The target is the Smr domain from Fusobacterium.

Target sequence: MYNEIDLHHMNFDDALKVFIRKYNLLYKQGHRKEIMVIHGYGSKFLDSKPVIRTKIRAYFLRNKECVKMRLDMNPGITYVMPLKPLPIPRKNKR

Starting antibody Fv, with heavy (HC) and light (LC) chains each numbered sequentially: VH: QVQLVQSGGGVVQPGRSLKLSCLASGYKLREHNMNWVKQRPGRGLEWIGRIIVEVGTKHYNQDFKDRFTISRDKSKNTLYLQMNSLRPEDTAVYYCARESHRGFIDWGQGTLVTVSS VL: DIQMTQSPSTLSASVGDRVTITCKASENIYNALSWYQQKPGKAPKLLIYGASNLQTGVPSRFSGSGSGTDFTLTISSLQPDDFATYYCGQGGSIPNTFGQGTKVEVK

All structures and binding changes here are computed predictions, not measurements.

Q: Hypothetically, would changing HC serine 100 to methionine make binding worse or better?

A: Worse, by prediction. The backbone of HC Ser100, in CDR-H3, hydrogen-bonds to target His8, but the variant has no reliable pose. The longer side chain may disturb the loop. The starting design remains the template on which changes are made.

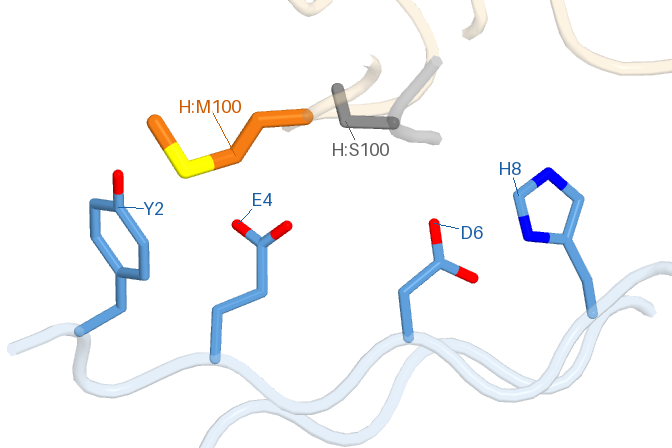
HC serine 100 to methionine near target Asp6 and His8, with the old side chain gray, the new one orange and target residues blue. Dashes in these pictures mark polar contacts in a single prediction; some don't hold up in repeat predictions, and the text doesn't count them.

Q: What's the verdict on combining HC glutamate 31 to glutamine, arginine 50 to threonine, valine 55 to arginine and serine 100 to tyrosine?

A: Unfavourable, with weaker predicted binding. The original residues contact target Lys22, His9, Asp14 and His8, respectively. The variant cannot be placed confidently, and no single change can be blamed. The template stays.

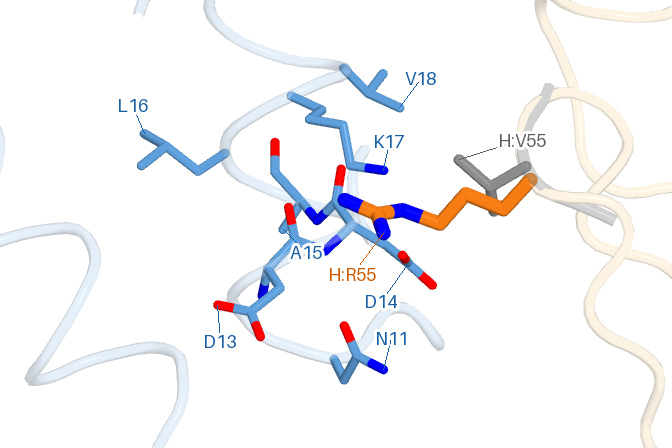
HC valine 55 to arginine, laid onto the template's pose, near target Asp14, Lys17 and Val18.

Q: Characterise the effect of HC serine 100 to glycine.

A: Unfavourable: predicted binding suffers, and the pose is again uncertain. Glycine could in principle keep the backbone bond to target His8. Since both larger and smaller residues fare worse, serine may help shape the loop, and it stays.

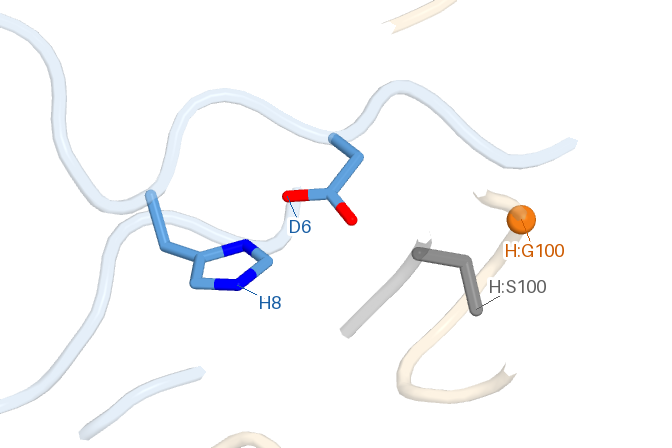
HC serine 100 to glycine near target Asp6 and His8.

Q: Is HC glutamate 31 to tryptophan likely to harm binding?

A: No, it is predicted to be greatly beneficial. In CDR-H1, HC Glu31 offers only a backbone hydrogen bond to target Lys22. Tryptophan lies against target Tyr2, Lys22, Leu25 and Leu26, and its broad ring probably helps by burying nonpolar surface.

The pose shifts: HC Arg30 now bonds to target Lys22, HC Val55 meets target Val18, and HC His101 adds a hydrogen bond to target Asp6. LC contacts with target Lys44 and Phe45 are lost. This variant becomes the template.

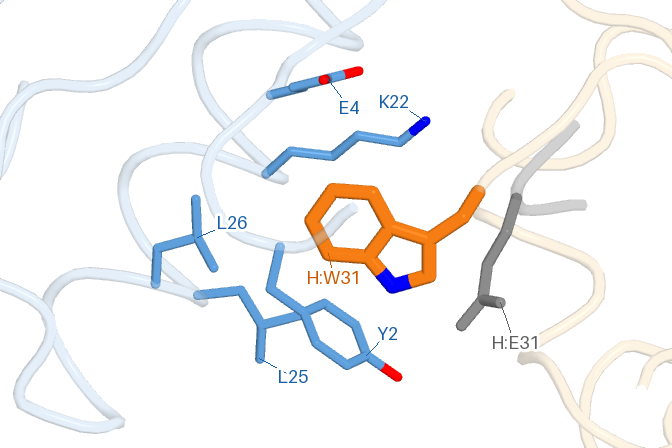
HC glutamate 31 to tryptophan near target Tyr2, Lys22, Leu25 and Leu26.

Q: If the LC tyrosine 30 to phenylalanine variant were made, would it lose grip on the target?

A: No, its predicted grip stays about the same. LC Tyr30, in CDR-L1, only grazes target Lys44, while phenylalanine rests against target Lys44 and Phe45. The hydroxyl seems dispensable, but the extra packing brings no clear gain. The template keeps tyrosine.

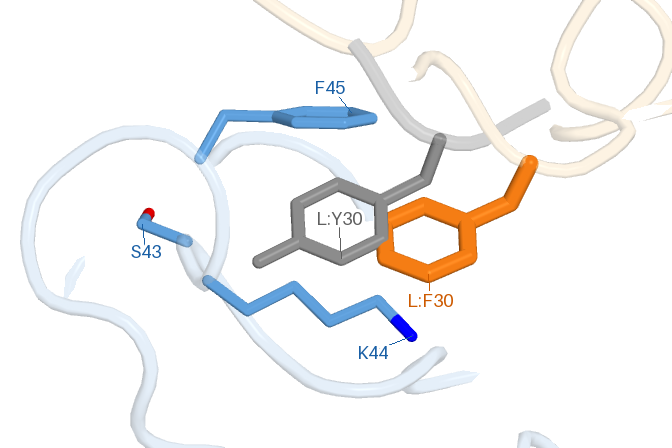
LC tyrosine 30 to phenylalanine near target Lys44 and Phe45.

Q: I only have budget for variants that improve binding. Does combining HC asparagine 33 to proline, HC histidine 101 to tyrosine, LC asparagine 53 to threonine and LC glycine 92 to arginine qualify?

A: It qualifies; predicted binding goes up. HC Tyr101 loses histidine's side-chain hydrogen bond to target Asp6 but keeps the backbone one, and its packing extends from target Ile38 to Asp6 and His8. HC Pro33 gives up a bond to the target His8 backbone and just brushes target Met10. LC Arg92 bonds to the backbone of target Gly42, replacing glycine's backbone bond to target Leu46. LC position 53 makes no lasting contact either way.

The pose shifts, moving HC Trp31 off target Tyr2 and Leu26 and onto Val18 and Arg21. Credit cannot be divided, and all four changes enter the template.

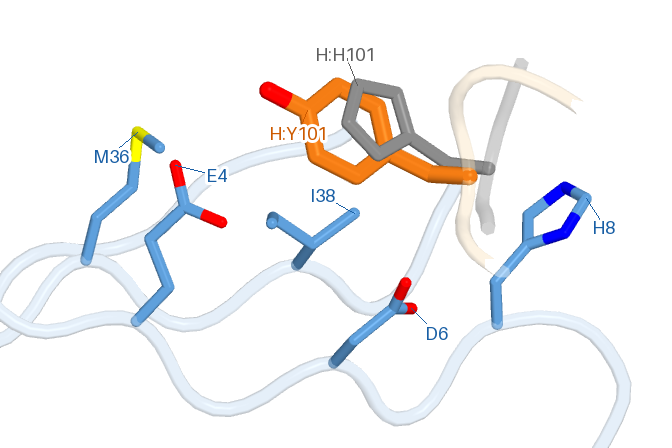
HC histidine 101 to tyrosine near target Asp6, His8 and Ile38.

Q: Would binding be worse or better with HC serine 100 to glycine, HC tyrosine 101 to aspartate, LC arginine 92 to tyrosine and LC serine 93 to alanine?

A: Far worse, by prediction, with no dependable pose. Both serines make only marginal contact, but the round removes the ring lying on target Asp6, His8 and Ile38 and the arginine bonding to target Gly42. Aspartate might also be repelled by target Glu4 and Asp6. The cause is unresolved, and the template stands.

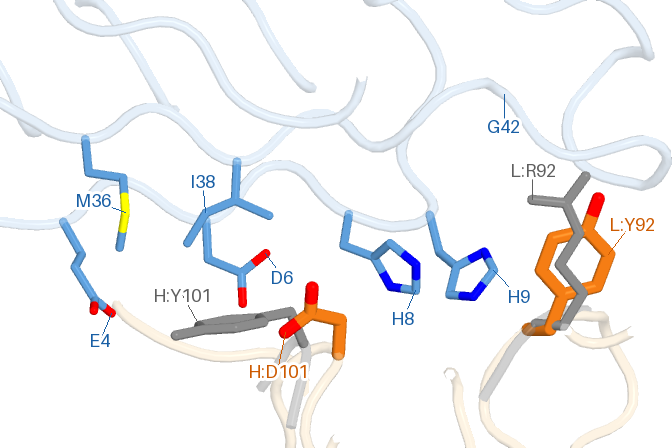
HC tyrosine 101 to aspartate and LC arginine 92 to tyrosine, laid onto the template's pose, near target Asp6, His8, Ile38 and Gly42.

Q: What's the verdict on HC tyrosine 101 to valine?

A: Unfavourable, with weaker modelled binding. Valine keeps the same target partners, so its contacts alone don't explain this, though it may cover them less fully. Elsewhere, HC Arg102 gains a salt bridge with target Glu4, but HC Lys74 nears the like-charged target Arg21, and LC Arg92 loses its bond to target Gly42. Tyrosine stays.

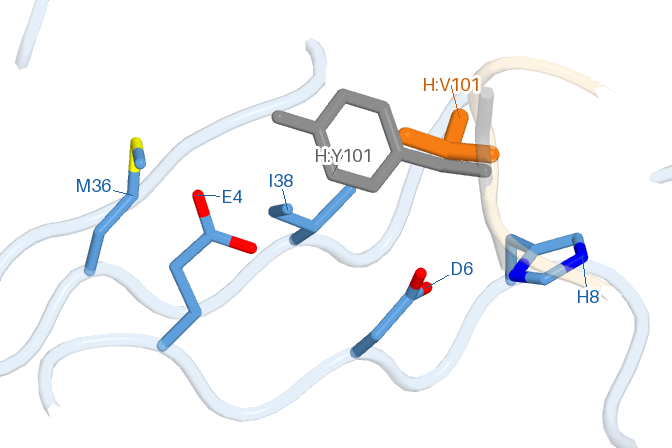
HC tyrosine 101 to valine near target Asp6, His8 and Ile38.

Q: How does HC leucine 29 to phenylalanine affect binding?

A: Favourably: predicted binding improves. Neither residue touches the target consistently, so contacts offer no explanation. Phenylalanine may support CDR-H1, which carries HC Trp31. The change joins the template.

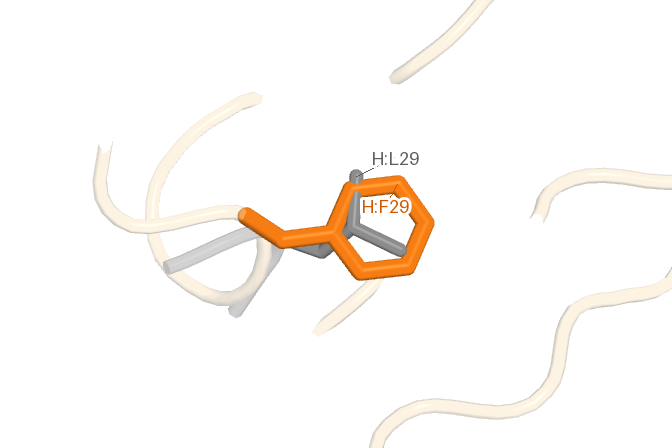
HC leucine 29 to phenylalanine, with no target residue close enough to draw.

Q: Is HC arginine 50 to valine likely to be harmful?

A: Yes, likely very harmful to predicted binding. HC Arg50, in CDR-H2, hydrogen-bonds to the backbone of target His9. Valine's short, nonpolar side chain cannot do that, which may be why no trustworthy pose emerges. Arginine stays.

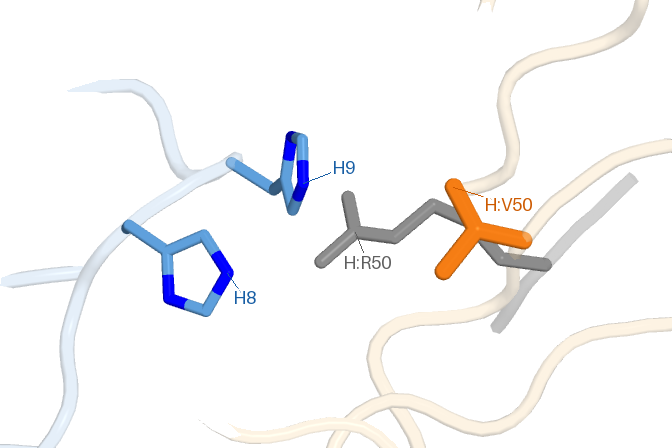
HC arginine 50 to valine near target His8 and His9.

Q: Would the HC tyrosine 101 to lysine variant lose grip?

A: Yes, its predicted grip would loosen greatly. Lysine forms a salt bridge with target Glu4 and keeps the backbone bond to target Asp6 and the contact with target Ile38. However, it stops packing against target Asp6 and His8, and HC Lys74 again approaches target Arg21. Taken with valine, this suggests that a broad ring matters more here than charge pairing. The template is unchanged.

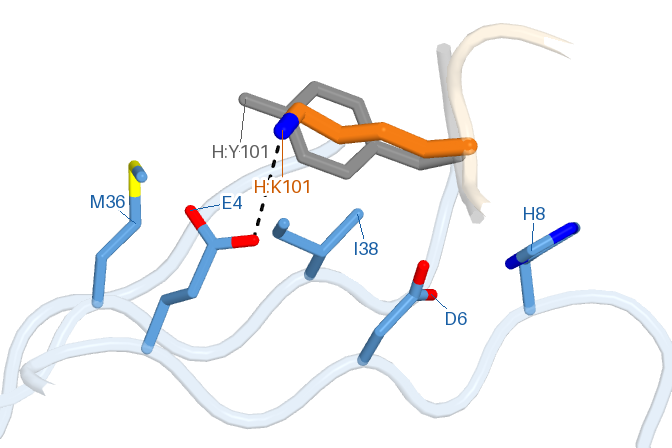
HC tyrosine 101 to lysine near target Glu4, Asp6, His8 and Ile38.

Q: On a budget that covers only improvements, does HC glutamate 99 to tryptophan qualify?

A: It doesn't; predicted binding drops sharply. HC Glu99, in CDR-H3, both packs against and hydrogen-bonds to target His8. Tryptophan touches target His8 and His9 but loses the bond, and HC Tyr101 loses contact with target His8. Bulk seems a poor substitute for a polar partner here, even with HC His59 now reaching target Phe45. Glutamate stays.

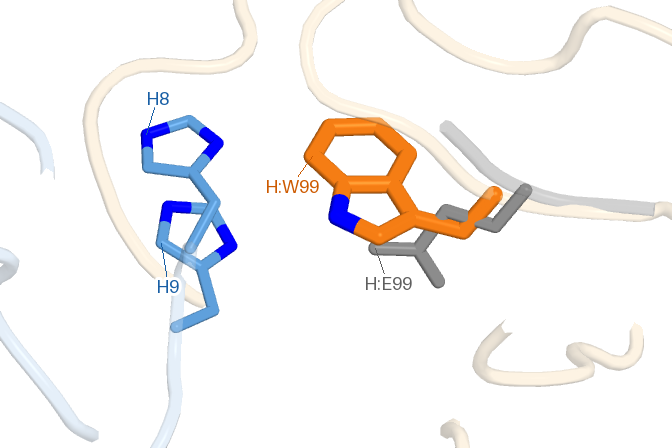
HC glutamate 99 to tryptophan near target His8 and His9.

Q: Hypothetically, would HC arginine 50 to tyrosine, HC glutamate 99 to aspartate, LC tyrosine 30 to lysine and LC serine 93 to aspartate together make binding worse or better?

A: Much worse, in the prediction. The first three replacements preserve their contacts with target His9, His8 and Tyr41, respectively. LC Asp93 even adds hydrogen bonds to target Ser43 and the Lys44 backbone. HC Trp31 leaves target Val18 and Arg21 for Leu26, but the contacts don't clearly account for so large a loss. None of these changes is kept.

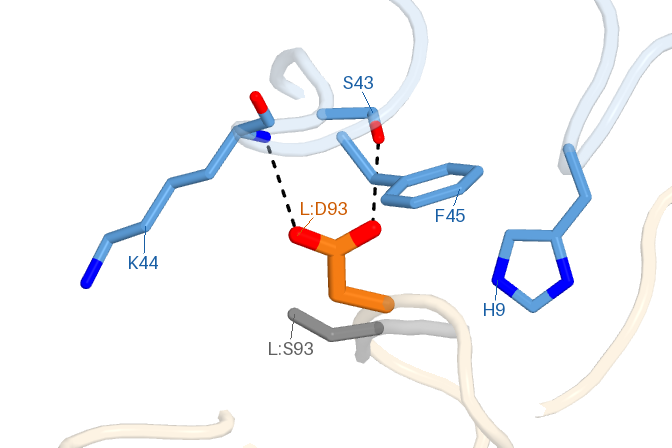
LC serine 93 to aspartate near target Ser43 and Lys44.

Q: What's the verdict on combining HC arginine 30 to tyrosine, HC arginine 50 to leucine, HC isoleucine 52 to aspartate and LC isoleucine 94 to methionine?

A: Unfavourable, with far weaker predicted binding. HC Tyr30 gains packing and a backbone bond with target Lys22, but HC Leu50 touches target His9 without arginine's hydrogen bond. HC Asp52 nearly loses target Met10, a nonpolar neighbour better suited to isoleucine, and LC Met94 only skims target His9. The pose shifts, taking HC Trp31 off target Val18, Arg21 and Leu25. Several of these losses could contribute, and the template stands.

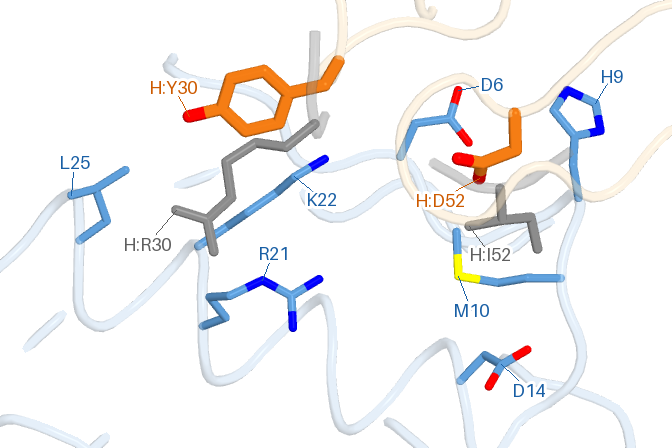
HC arginine 30 to tyrosine and HC isoleucine 52 to aspartate near target Met10, Lys22 and Leu25.

Q: Characterise the effect of LC isoleucine 94 to methionine alone.

A: Neutral: predicted binding is essentially unaltered. In CDR-L3, isoleucine's packing against target His9 gives way to glancing contacts with target His9, Lys44 and Phe45. This tolerance suggests that the previous round's loss comes mainly from its HC changes. Isoleucine stays.

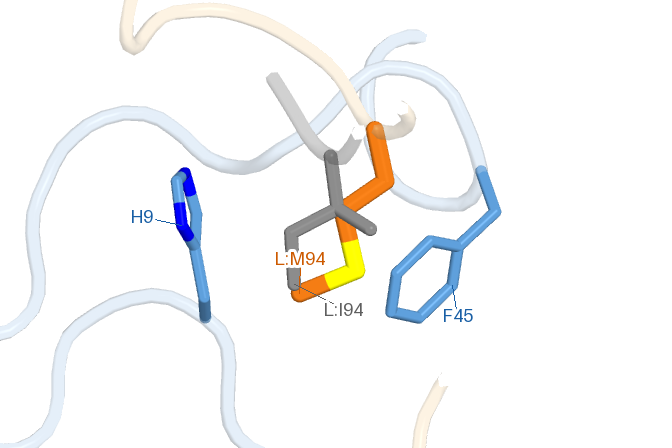
LC isoleucine 94 to methionine near target His9 and Phe45.

The best design overall is the template from round nine, with a confidently modelled interface and far better predicted binding than the start. It carries HC Phe29, Trp31, Pro33 and Tyr101, plus LC Thr53 and Arg92.

Its sequence: VH: QVQLVQSGGGVVQPGRSLKLSCLASGYKFRWHPMNWVKQRPGRGLEWIGRIIVEVGTKHYNQDFKDRFTISRDKSKNTLYLQMNSLRPEDTAVYYCARESYRGFIDWGQGTLVTVSS VL: DIQMTQSPSTLSASVGDRVTITCKASENIYNALSWYQQKPGKAPKLLIYGASTLQTGVPSRFSGSGSGTDFTLTISSLQPDDFATYYCGQGRSIPNTFGQGTKVEVK

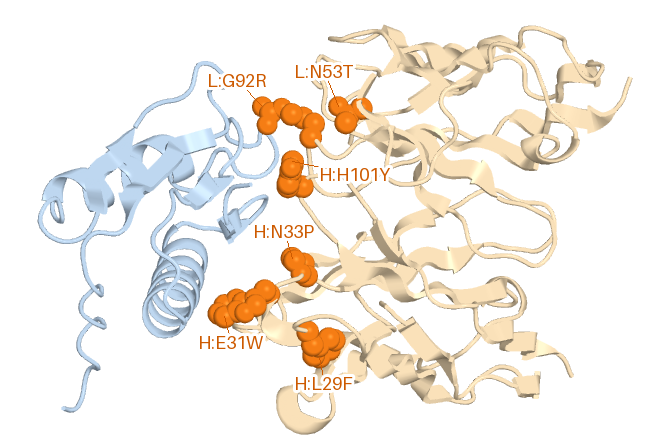
The whole final complex, with the target pale blue, the binder pale orange and side chains that differ from the start as orange spheres.

For this target, the predictions favour two aromatic anchors: HC Trp31 on the helical patch of target Val18, Arg21, Lys22 and Leu25, and HC Tyr101 across target Asp6, His8 and Ile38. They also favour polar partners for the target's histidine loop, with HC Glu99 bonding to His8 and HC Arg50 to the His9 backbone. HC Ser100 and Phe29 appear to help indirectly.

Supporting contacts, not tested singly, include nonpolar HC Ile52 on target Met10, acidic HC Glu54 and LC Glu27 with target Arg21 and Lys44, and LC Arg92 with target Tyr41 and Gly42. LC positions 30 and 94 tolerate the conservative changes tried.

The predictions argue against valine or lysine at HC 101, methionine or glycine at HC 100, tryptophan at HC 99 and valine at HC 50. An added salt bridge or hydrogen bond does not by itself ensure better predicted binding.